Mutations in a nanobody designed against the methyltransferase subunit CbiT

The target is the CbiT subunit of a bacterial precorrin-6Y C5,15-methyltransferase (decarboxylating).

Target sequence: MRALTLGRLAPAPGELLWDVGAGSGSIGIEWMRAHPSCQAIAIESHAERQRFIEHNRDALGVPGLQLVAGRAPDALARLTAPDAIFIGGGASAPGVLDACWSALKPGGRLVANAVTLQGELALAAWRDAHGGTLTRVSLAHAEPLGRFDTWRQPLPVTLYDVRKPDPAATAFTDLA

Starting nanobody sequence: EVQLVESGGGLVQAGGSLRLSCVASGITSGLKSMAWYRQPPGNERDWVATIFGGLTFYADSVKGRFTVSRDNAKNTLYLQMNSLEPEDTATYYCWDSVREIWGQGTLVTVSS

Predicted structure:
Amino acid sequence: MRALTLGRLAPAPGELLWDVGAGSGSIGIEWMRAHPSCQAIAIESHAERQRFIEHNRDALGVPGLQLVAGRAPDALARLTAPDAIFIGGGASAPGVLDACWSALKPGGRLVANAVTLQGELALAAWRDAHGGTLTRVSLAHAEPLGRFDTWRQPLPVTLYDVRKPDPAATAFTDLA
Amino acid sequence: EVQLVESGGGLVQAGGSLRLSCVASGITSGLKSMAWYRQPPGNERDWVATIFGGLTFYADSVKGRFTVSRDNAKNTLYLQMNSLEPEDTATYYCWDSVREIWGQGTLVTVSS
Repeated sequence: MRALTLGRLAPAPGELLWDVGAGSGSIGIEWMRAHPSCQAIAIESHAERQRFIEHNRDALGVPGLQLVAGRAPDALARLTAPDAIFIGGGASAPGVLDACWSALKPGGRLVANAVTLQGELALAAWRDAHGGTLTRVSLAHAEPLGRFDTWRQPLPVTLYDVRKPDPAATAFTDLA
Repeated sequence: EVQLVESGGGLVQAGGSLRLSCVASGITSGLKSMAWYRQPPGNERDWVATIFGGLTFYADSVKGRFTVSRDNAKNTLYLQMNSLEPEDTATYYCWDSVREIWGQGTLVTVSS
């Protein structure tokens, strides 16, 4: 799941990522490890997860990962505008998608994951308005069940990715 | 019909300040998601700043020098430009992201 998410984010040298609802900080950390000049801001509201992010950035050699303790959208105030955004959770929370979209630089990428029906509905509605791709990912691992084998089926993940249009681009779409 | 009209452009010396205005007419619901863009002579139109609700965001080249704000009572978007440099010379446009409309632009010239 992480590799697919990073592939859609497409880290490039010098670019800034917002890792919104960062959890363990894994996406922000992997983004920064893609190139020494890649920068990331992790936004996380849970104190325990914040401590985990701080530990992981130091242990994995990306001490420059900025942590913002707070809940989107309010915690996004005054942050540097990003080239890419990942929303790892809470896409259905009021104002989160709108605030992230407004902050995203024109031409930037937004990638979001959801495991809840409410999150999936919010992403599907966003896609209807803004385009992009929905992908549902379900993985099952074979594991022992007594003398037999069975499938372990984690929750499916809905992956959404979209590029924000740049209204200043030279292409005109004045088709009726 | 909604129209956007920019004003406040002109000639200013390097290091100077200028305040641009963008007045929206034909609006009944206020300004929600607005942006400033600029087009330097002979170049592409570039993003400068965005305002969404109480949130403001800036291009790296103007951060700390420019401030976007709005007055919903007057349906007016502002761009306060401080510490102007010759590279800031451009036609400045306001953009309404919700309605997807441009203003006509106002020229800013920064001389050294």

All structures and binding outcomes described here are computed predictions, and none has been measured.

Trial 1 introduces Ser33→Tyr in CDR1 of the starting nanobody, and predicted affinity falls sharply. The serine only grazes target Ser102, and with tyrosine the binder can no longer be placed reliably. There may be too little room for an aromatic ring this close to the target helix. The starting sequence remains the working design.

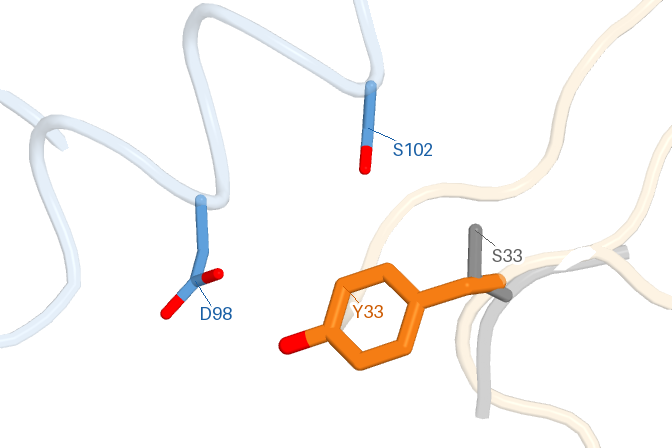
Ser33→Tyr is laid onto the earlier pose beside target Asp98 and Ser102, with the old side chain gray, the new one orange and target residues blue. Only one of the repeated predictions is pictured each time, with dashes for its possible hydrogen bonds; the text follows the consensus of the predictions, so the two can differ.

Trial 2 combines Phe52→Pro and Phe57→Asn in CDR2, and the variant is predicted to bind far worse. Binder Phe52 lies against target Asp98, Ala99 and Ser102, while binder Phe57 meets target Trp18 and Ala103. Without the two rings, no dependable binding orientation emerges. Lost packing is a likely cause, and proline may also distort the backbone, but the two effects cannot be separated.

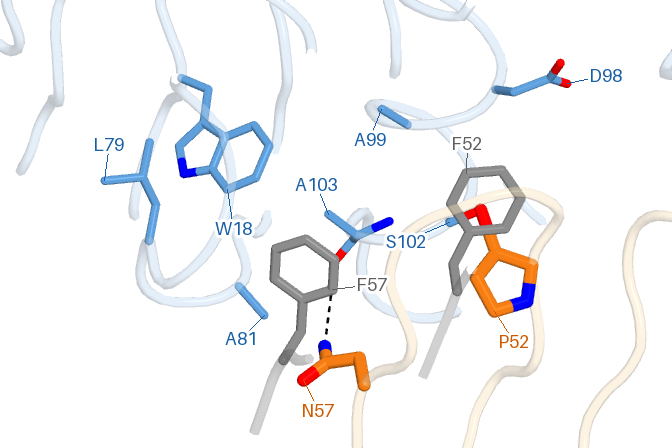
Phe52→Pro and Phe57→Asn are shown with target Trp18, Leu79, Ala81, Asp98, Ala99, Ser102 and Ala103.

In trial 3, Phe52→Tyr in CDR2 is computed to be favorable. Tyrosine covers the same helical target residues as phenylalanine, Asp98, Ala99 and Ser102, so the contacts do not explain the gain. Its hydroxyl may suit this partly polar surface while the ring preserves the packing. Tyr52 enters the working design.

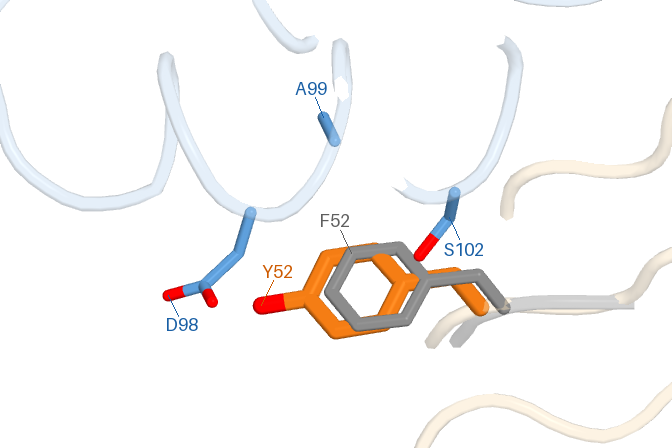
Phe52→Tyr is shown beside target Asp98, Ala99 and Ser102.

Trial 4 pairs Tyr58→Met in CDR2 with Trp95→Phe in CDR3, and the modelled interface deteriorates. The nanobody adopts a different pose. Position 58 trades a glancing contact with target Ala81 for one with target Pro94, and position 95 leaves target Pro167 and only brushes target Ser102. The smaller ring may hold the proline less well, although either mutation could cause the shift. Neither is kept.

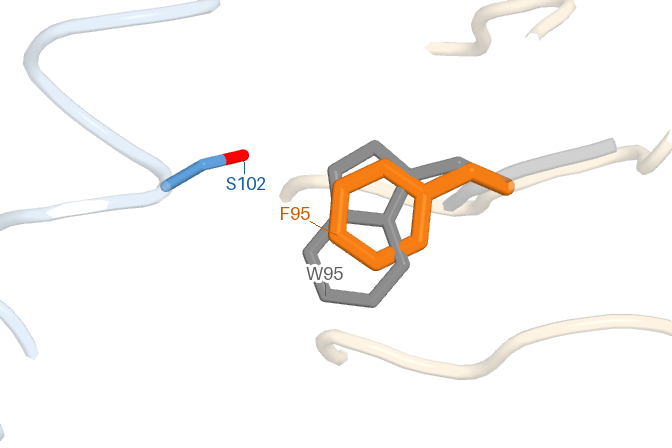
Trp95→Phe is shown near target Ser102, with the old binder laid onto the new pose.

With Ser29→Asp in CDR1 and Ser97→Glu in CDR3, made together in trial 5, predicted affinity rises. Neither serine has a persistent partner on the target, and Asp29 finds none either. Glu97, however, forms a salt bridge with Lys164 on a target strand. This charge pair plausibly accounts for the gain, though the trial does not isolate it. Both mutations are carried forward.

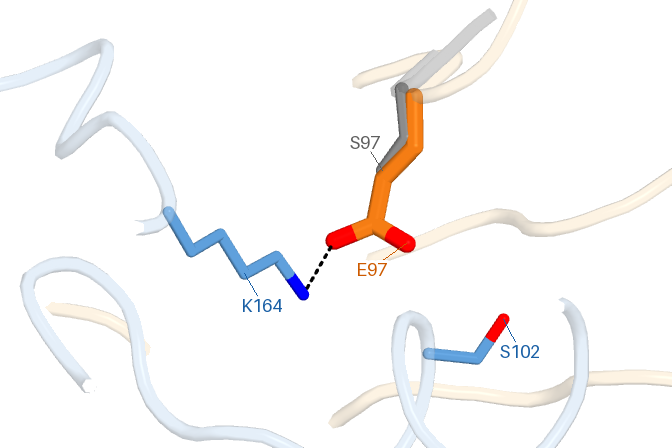
Ser97→Glu is shown with target Ser102 and Lys164.

Trial 6 makes Tyr58→Arg in CDR2, and the modelled interaction gets weaker. In the current working design Tyr58 has no lasting contact with the target, and arginine adds none. Direct contacts therefore leave the loss unexplained, and the tyrosine stays.

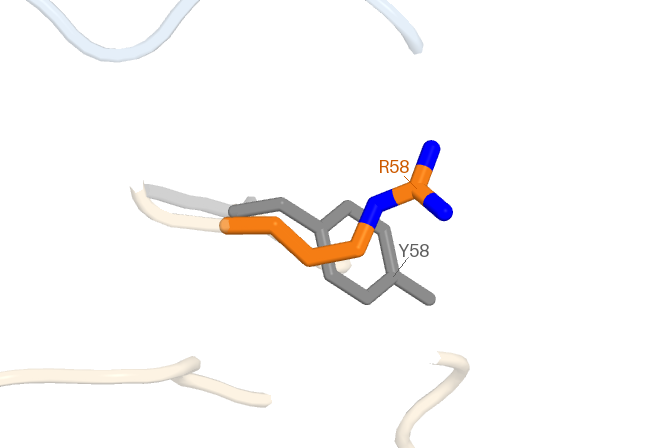
Tyr58→Arg is shown with no target residue close enough to draw.

Trial 7, Glu97→Val in CDR3, is computed to be strongly unfavorable. The salt bridge to target Lys164 disappears, and the short, uncharged valine makes no stable contact in its place. Because binder Asp29 is still present, the result supports the view that the glutamate is the important half of the pair from trial 5.

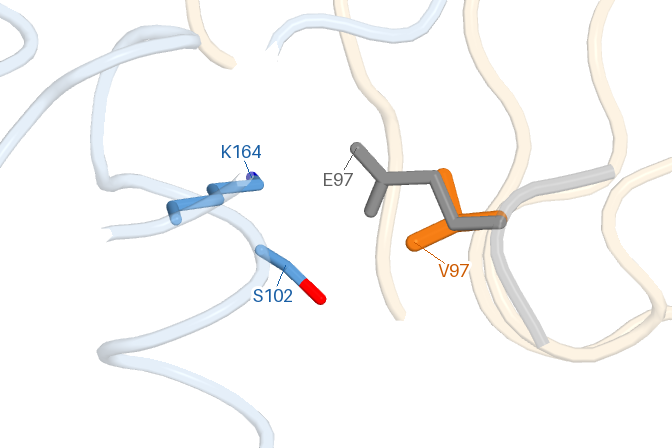
Glu97→Val is shown with target Ser102 and Lys164.

In trial 8, Tyr52→Lys in CDR2, predicted affinity falls steeply. The ring's packing against target Asp98, Ala99 and Ser102 is lost, and the nanobody moves to another pose, where the lysine just grazes the target's own Phe52. A flexible, positively charged chain apparently cannot replace a flat ring here, even with an acidic target residue nearby.

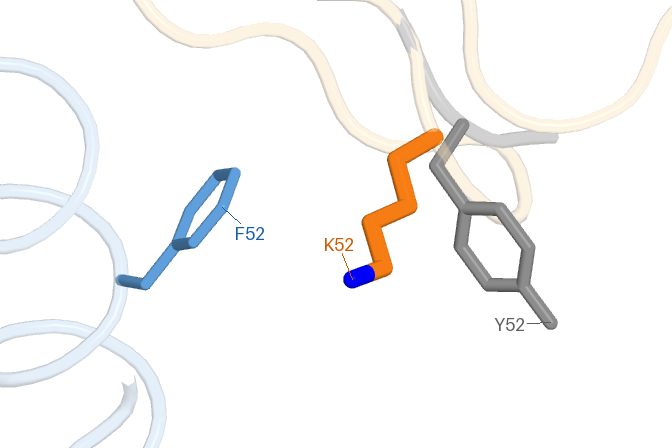
Binder Tyr52→Lys is shown near target Phe52, with the old binder laid onto the new pose.

Trial 9 tests Glu97→Ile in CDR3, and this variant is predicted to bind much worse. Like valine, isoleucine gives up the bridge to target Lys164 and finds no steady partner. Extra hydrocarbon does not compensate, which suggests that the position contributes through charge and reach.

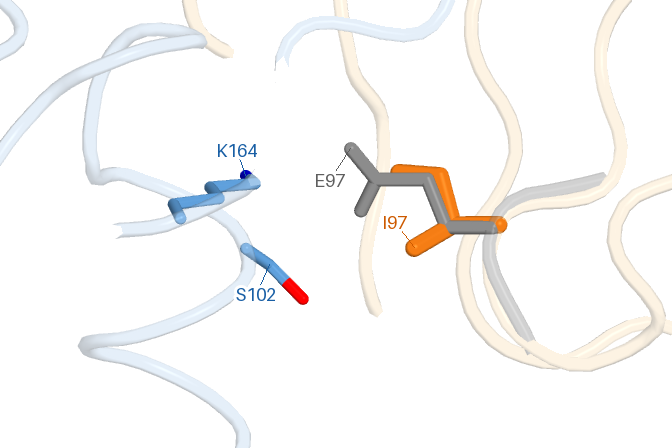
Glu97→Ile is shown with target Ser102 and Lys164.

Trial 10 restores the starting CDR2 residue with Tyr52→Phe, and the modelled interaction gets weaker. Both rings rest on target Asp98, Ala99 and Ser102. The result mirrors trial 3 and again points to a benefit from the hydroxyl, although no specific hydrogen bond accounts for it. The working design retains Tyr52.

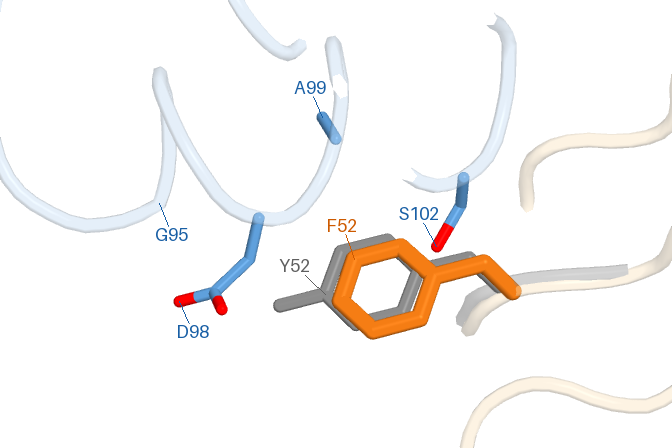
Tyr52→Phe is shown with target Gly95, Asp98, Ala99 and Ser102.

After Phe57→Leu in CDR2, in trial 11, the modelled interface deteriorates severely. Leucine still reaches target Trp18 and Ala103 and adds target Ala81. Nearby, binder Leu55 gains contact with target Ala103, while binder Thr50 loses its packing against target Ser102. These modest rearrangements hardly explain so large a loss. A branched aliphatic group may fit beside the target tryptophan less well than an aromatic ring does.

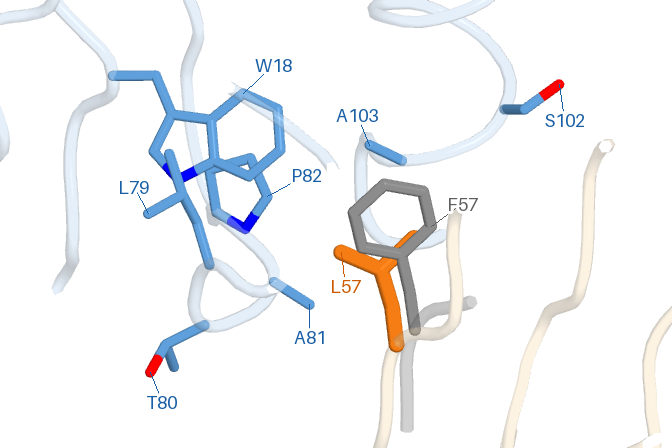
Phe57→Leu is shown among target Trp18, Leu79, Thr80, Ala81, Pro82, Ser102 and Ala103.

Trial 12 introduces Tyr52→Ser in CDR2, which is computed to be highly unfavorable. Serine hydrogen-bonds to target Ser102 but gives up the ring's packing, and binder Ser33 loses the hydrogen bond it makes to that same residue in the working design. Binder Leu55 and Phe57 gain contacts with target Ala99 and Ser102, respectively, and binder Lys63 hydrogen-bonds to the backbone of target Arg78. These additions seem unable to replace broad aromatic coverage of the helix.

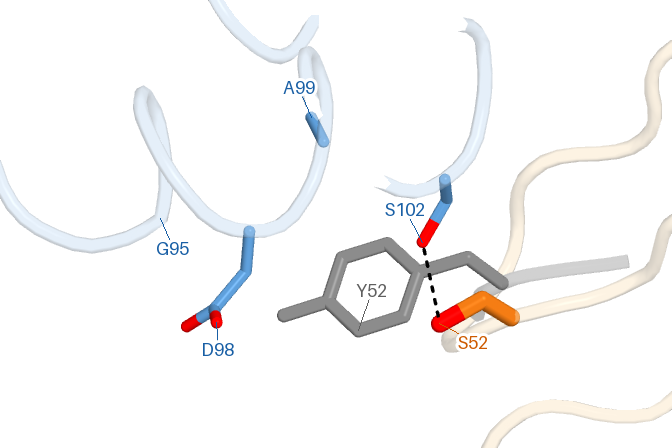
Tyr52→Ser is shown with target Gly95, Asp98, Ala99 and Ser102.

In trial 13, the CDR2 variant Phe57→Arg is predicted to bind far worse. Phenylalanine sits against target Trp18 and Ala103, whereas the arginine variant has no reliable placement on the target. Burying a charge against these nonpolar side chains is probably costly.

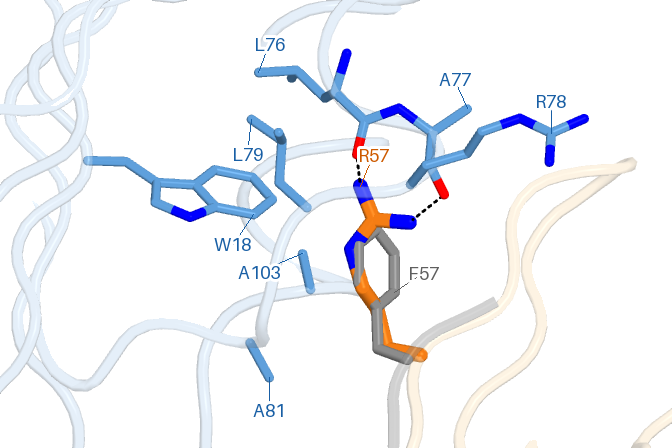
Phe57→Arg is shown with target Trp18, Leu76, Ala77, Arg78, Leu79, Ala81 and Ala103.

Trial 14 makes Trp95→Val in CDR3, and the modelled interaction gets much weaker. Valine does not maintain the tryptophan's contact with target Pro167. The binder's framework residues Tyr37 and Arg45 also lose target Ala168, which binder Glu44 touches instead. Proline rings pack well on aromatic faces, so the large indole may steady this whole part of the interface.

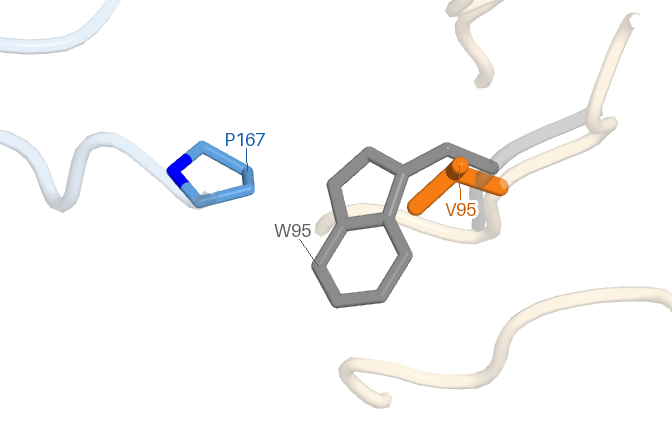
Trp95→Val is shown beside target Pro167.

With Leu55→Glu in CDR2, tested in trial 15, predicted affinity falls greatly. In the working design, the leucine leans on target Leu76 and Ala77, while the glutamate variant yields no trustworthy complex. A carboxylate is likely a poor match for this hydrophobic patch, where it would shed water without gaining an obvious charged partner.

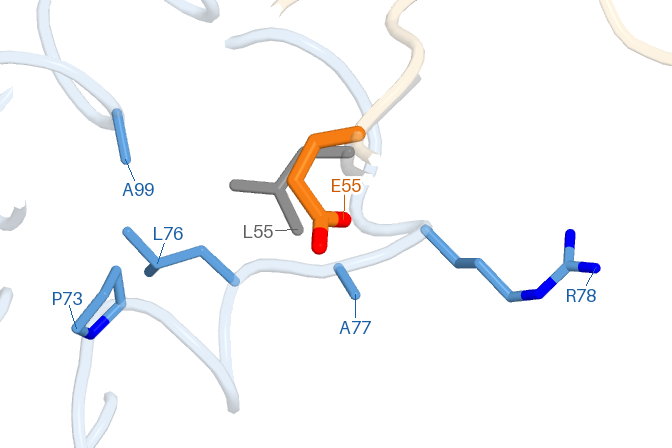
Leu55→Glu is shown with target Pro73, Leu76, Ala77, Arg78 and Ala99.

Trial 16 combines Gly54→Arg and Leu55→Asn in CDR2, and the pair is computed to be unfavorable. Position 54 has no consistent target contact before or after. Asn55 keeps target Ala77 but loses target Leu76. Reduced hydrophobic contact would fit trial 15, though replacing glycine could also strain the loop, so the loss cannot be assigned to one mutation. Both are discarded.

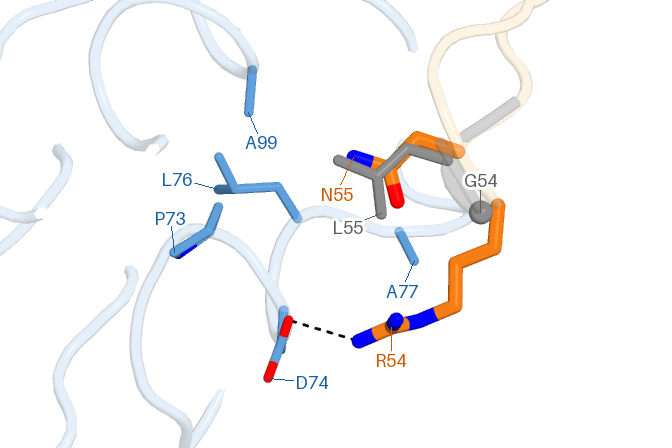
Gly54→Arg and Leu55→Asn are shown with target Pro73, Asp74, Leu76, Ala77 and Ala99.

Trial 17 makes Phe57→Trp in CDR2, and the modelled interface improves. Tryptophan keeps the contacts with target Trp18 and Ala103, extends to target Leu76, Ala99 and Ser102, and hydrogen-bonds to the backbone of that leucine. Binder Leu55 also gains target Pro73. The indole appears to fill the site more completely while staying aromatic, and it supplies an NH donor that phenylalanine lacks. Trp57 joins the working design.

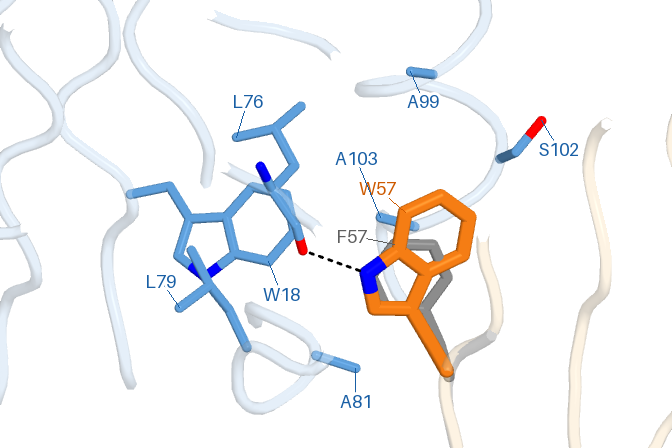
Phe57→Trp is shown among target Trp18, Leu76, Leu79, Ala81, Ala99, Ser102 and Ala103.

In trial 18, Thr56→Glu in CDR2 leaves predicted affinity about the same. Both side chains make only marginal contact with target Arg78, and no salt bridge forms despite the opposite charges of glutamate and arginine. The position may be too peripheral for this change to matter, and Thr56 is retained.

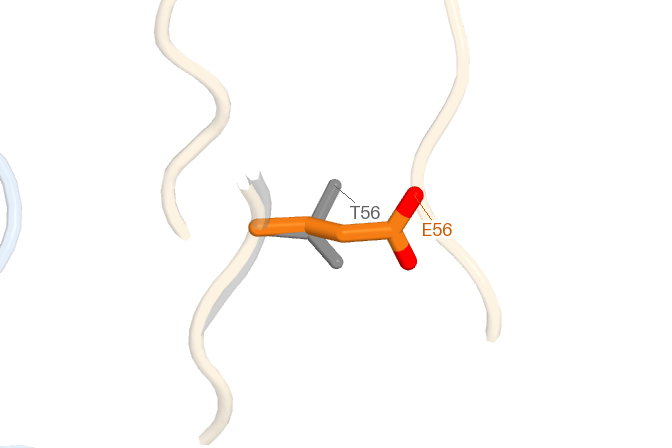
Thr56→Glu is shown with no target residue close enough to draw.

The best design is the one from trial 17. It carries Ser29→Asp, Phe52→Tyr, Phe57→Trp and Ser97→Glu, and is predicted to bind far better than the starting nanobody, with a confidently modelled interface.

Final nanobody sequence: EVQLVESGGGLVQAGGSLRLSCVASGITDGLKSMAWYRQPPGNERDWVATIYGGLTWYADSVKGRFTVSRDNAKNTLYLQMNSLEPEDTATYYCWDEVREIWGQGTLVTVSS

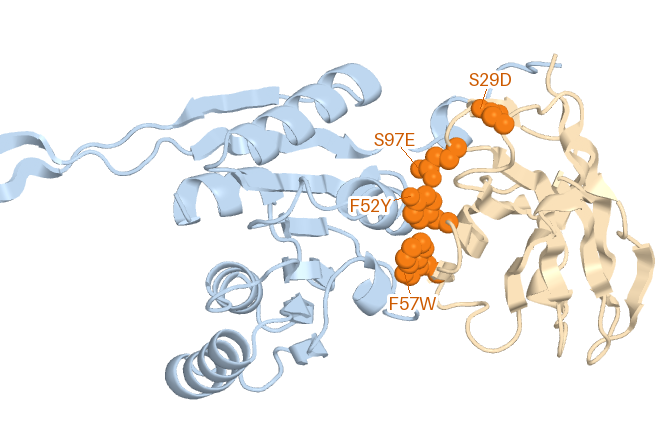
The whole final complex is shown with the target pale blue, the binder pale orange and the side chains that differ from the start as orange spheres.

Against this target, the predictions favor three aromatic anchors and a charge pair. Binder position 52 prefers tyrosine over phenylalanine on the helical face formed by target Asp98, Ala99 and Ser102. Position 57 does best with tryptophan, which spans target Trp18, Leu76 and Ala103 and adds a hydrogen bond to the target backbone. Tryptophan is also favored at position 95, against target Pro167, and glutamate at position 97, within reach of target Lys164. Around these, the models support leucine at 55, near target Pro73 and Ala77, and a small serine at 33 that hydrogen-bonds to target Ser102. The binder's framework residues Tyr37, Arg45, Trp47, Lys63 and Trp102 add contacts whose importance is untested.

The predictions argue against replacing the anchor rings with small, aliphatic or positively charged side chains, and against a bulky ring at 33, an acid at 55 or a branched hydrophobic residue at 97. Arginine at 58 is also disfavored, and glutamate at 56 brings no computed benefit. Added charge appears most useful where it forms a definite salt bridge, and extra contacts do not make up for a lost aromatic anchor in these models.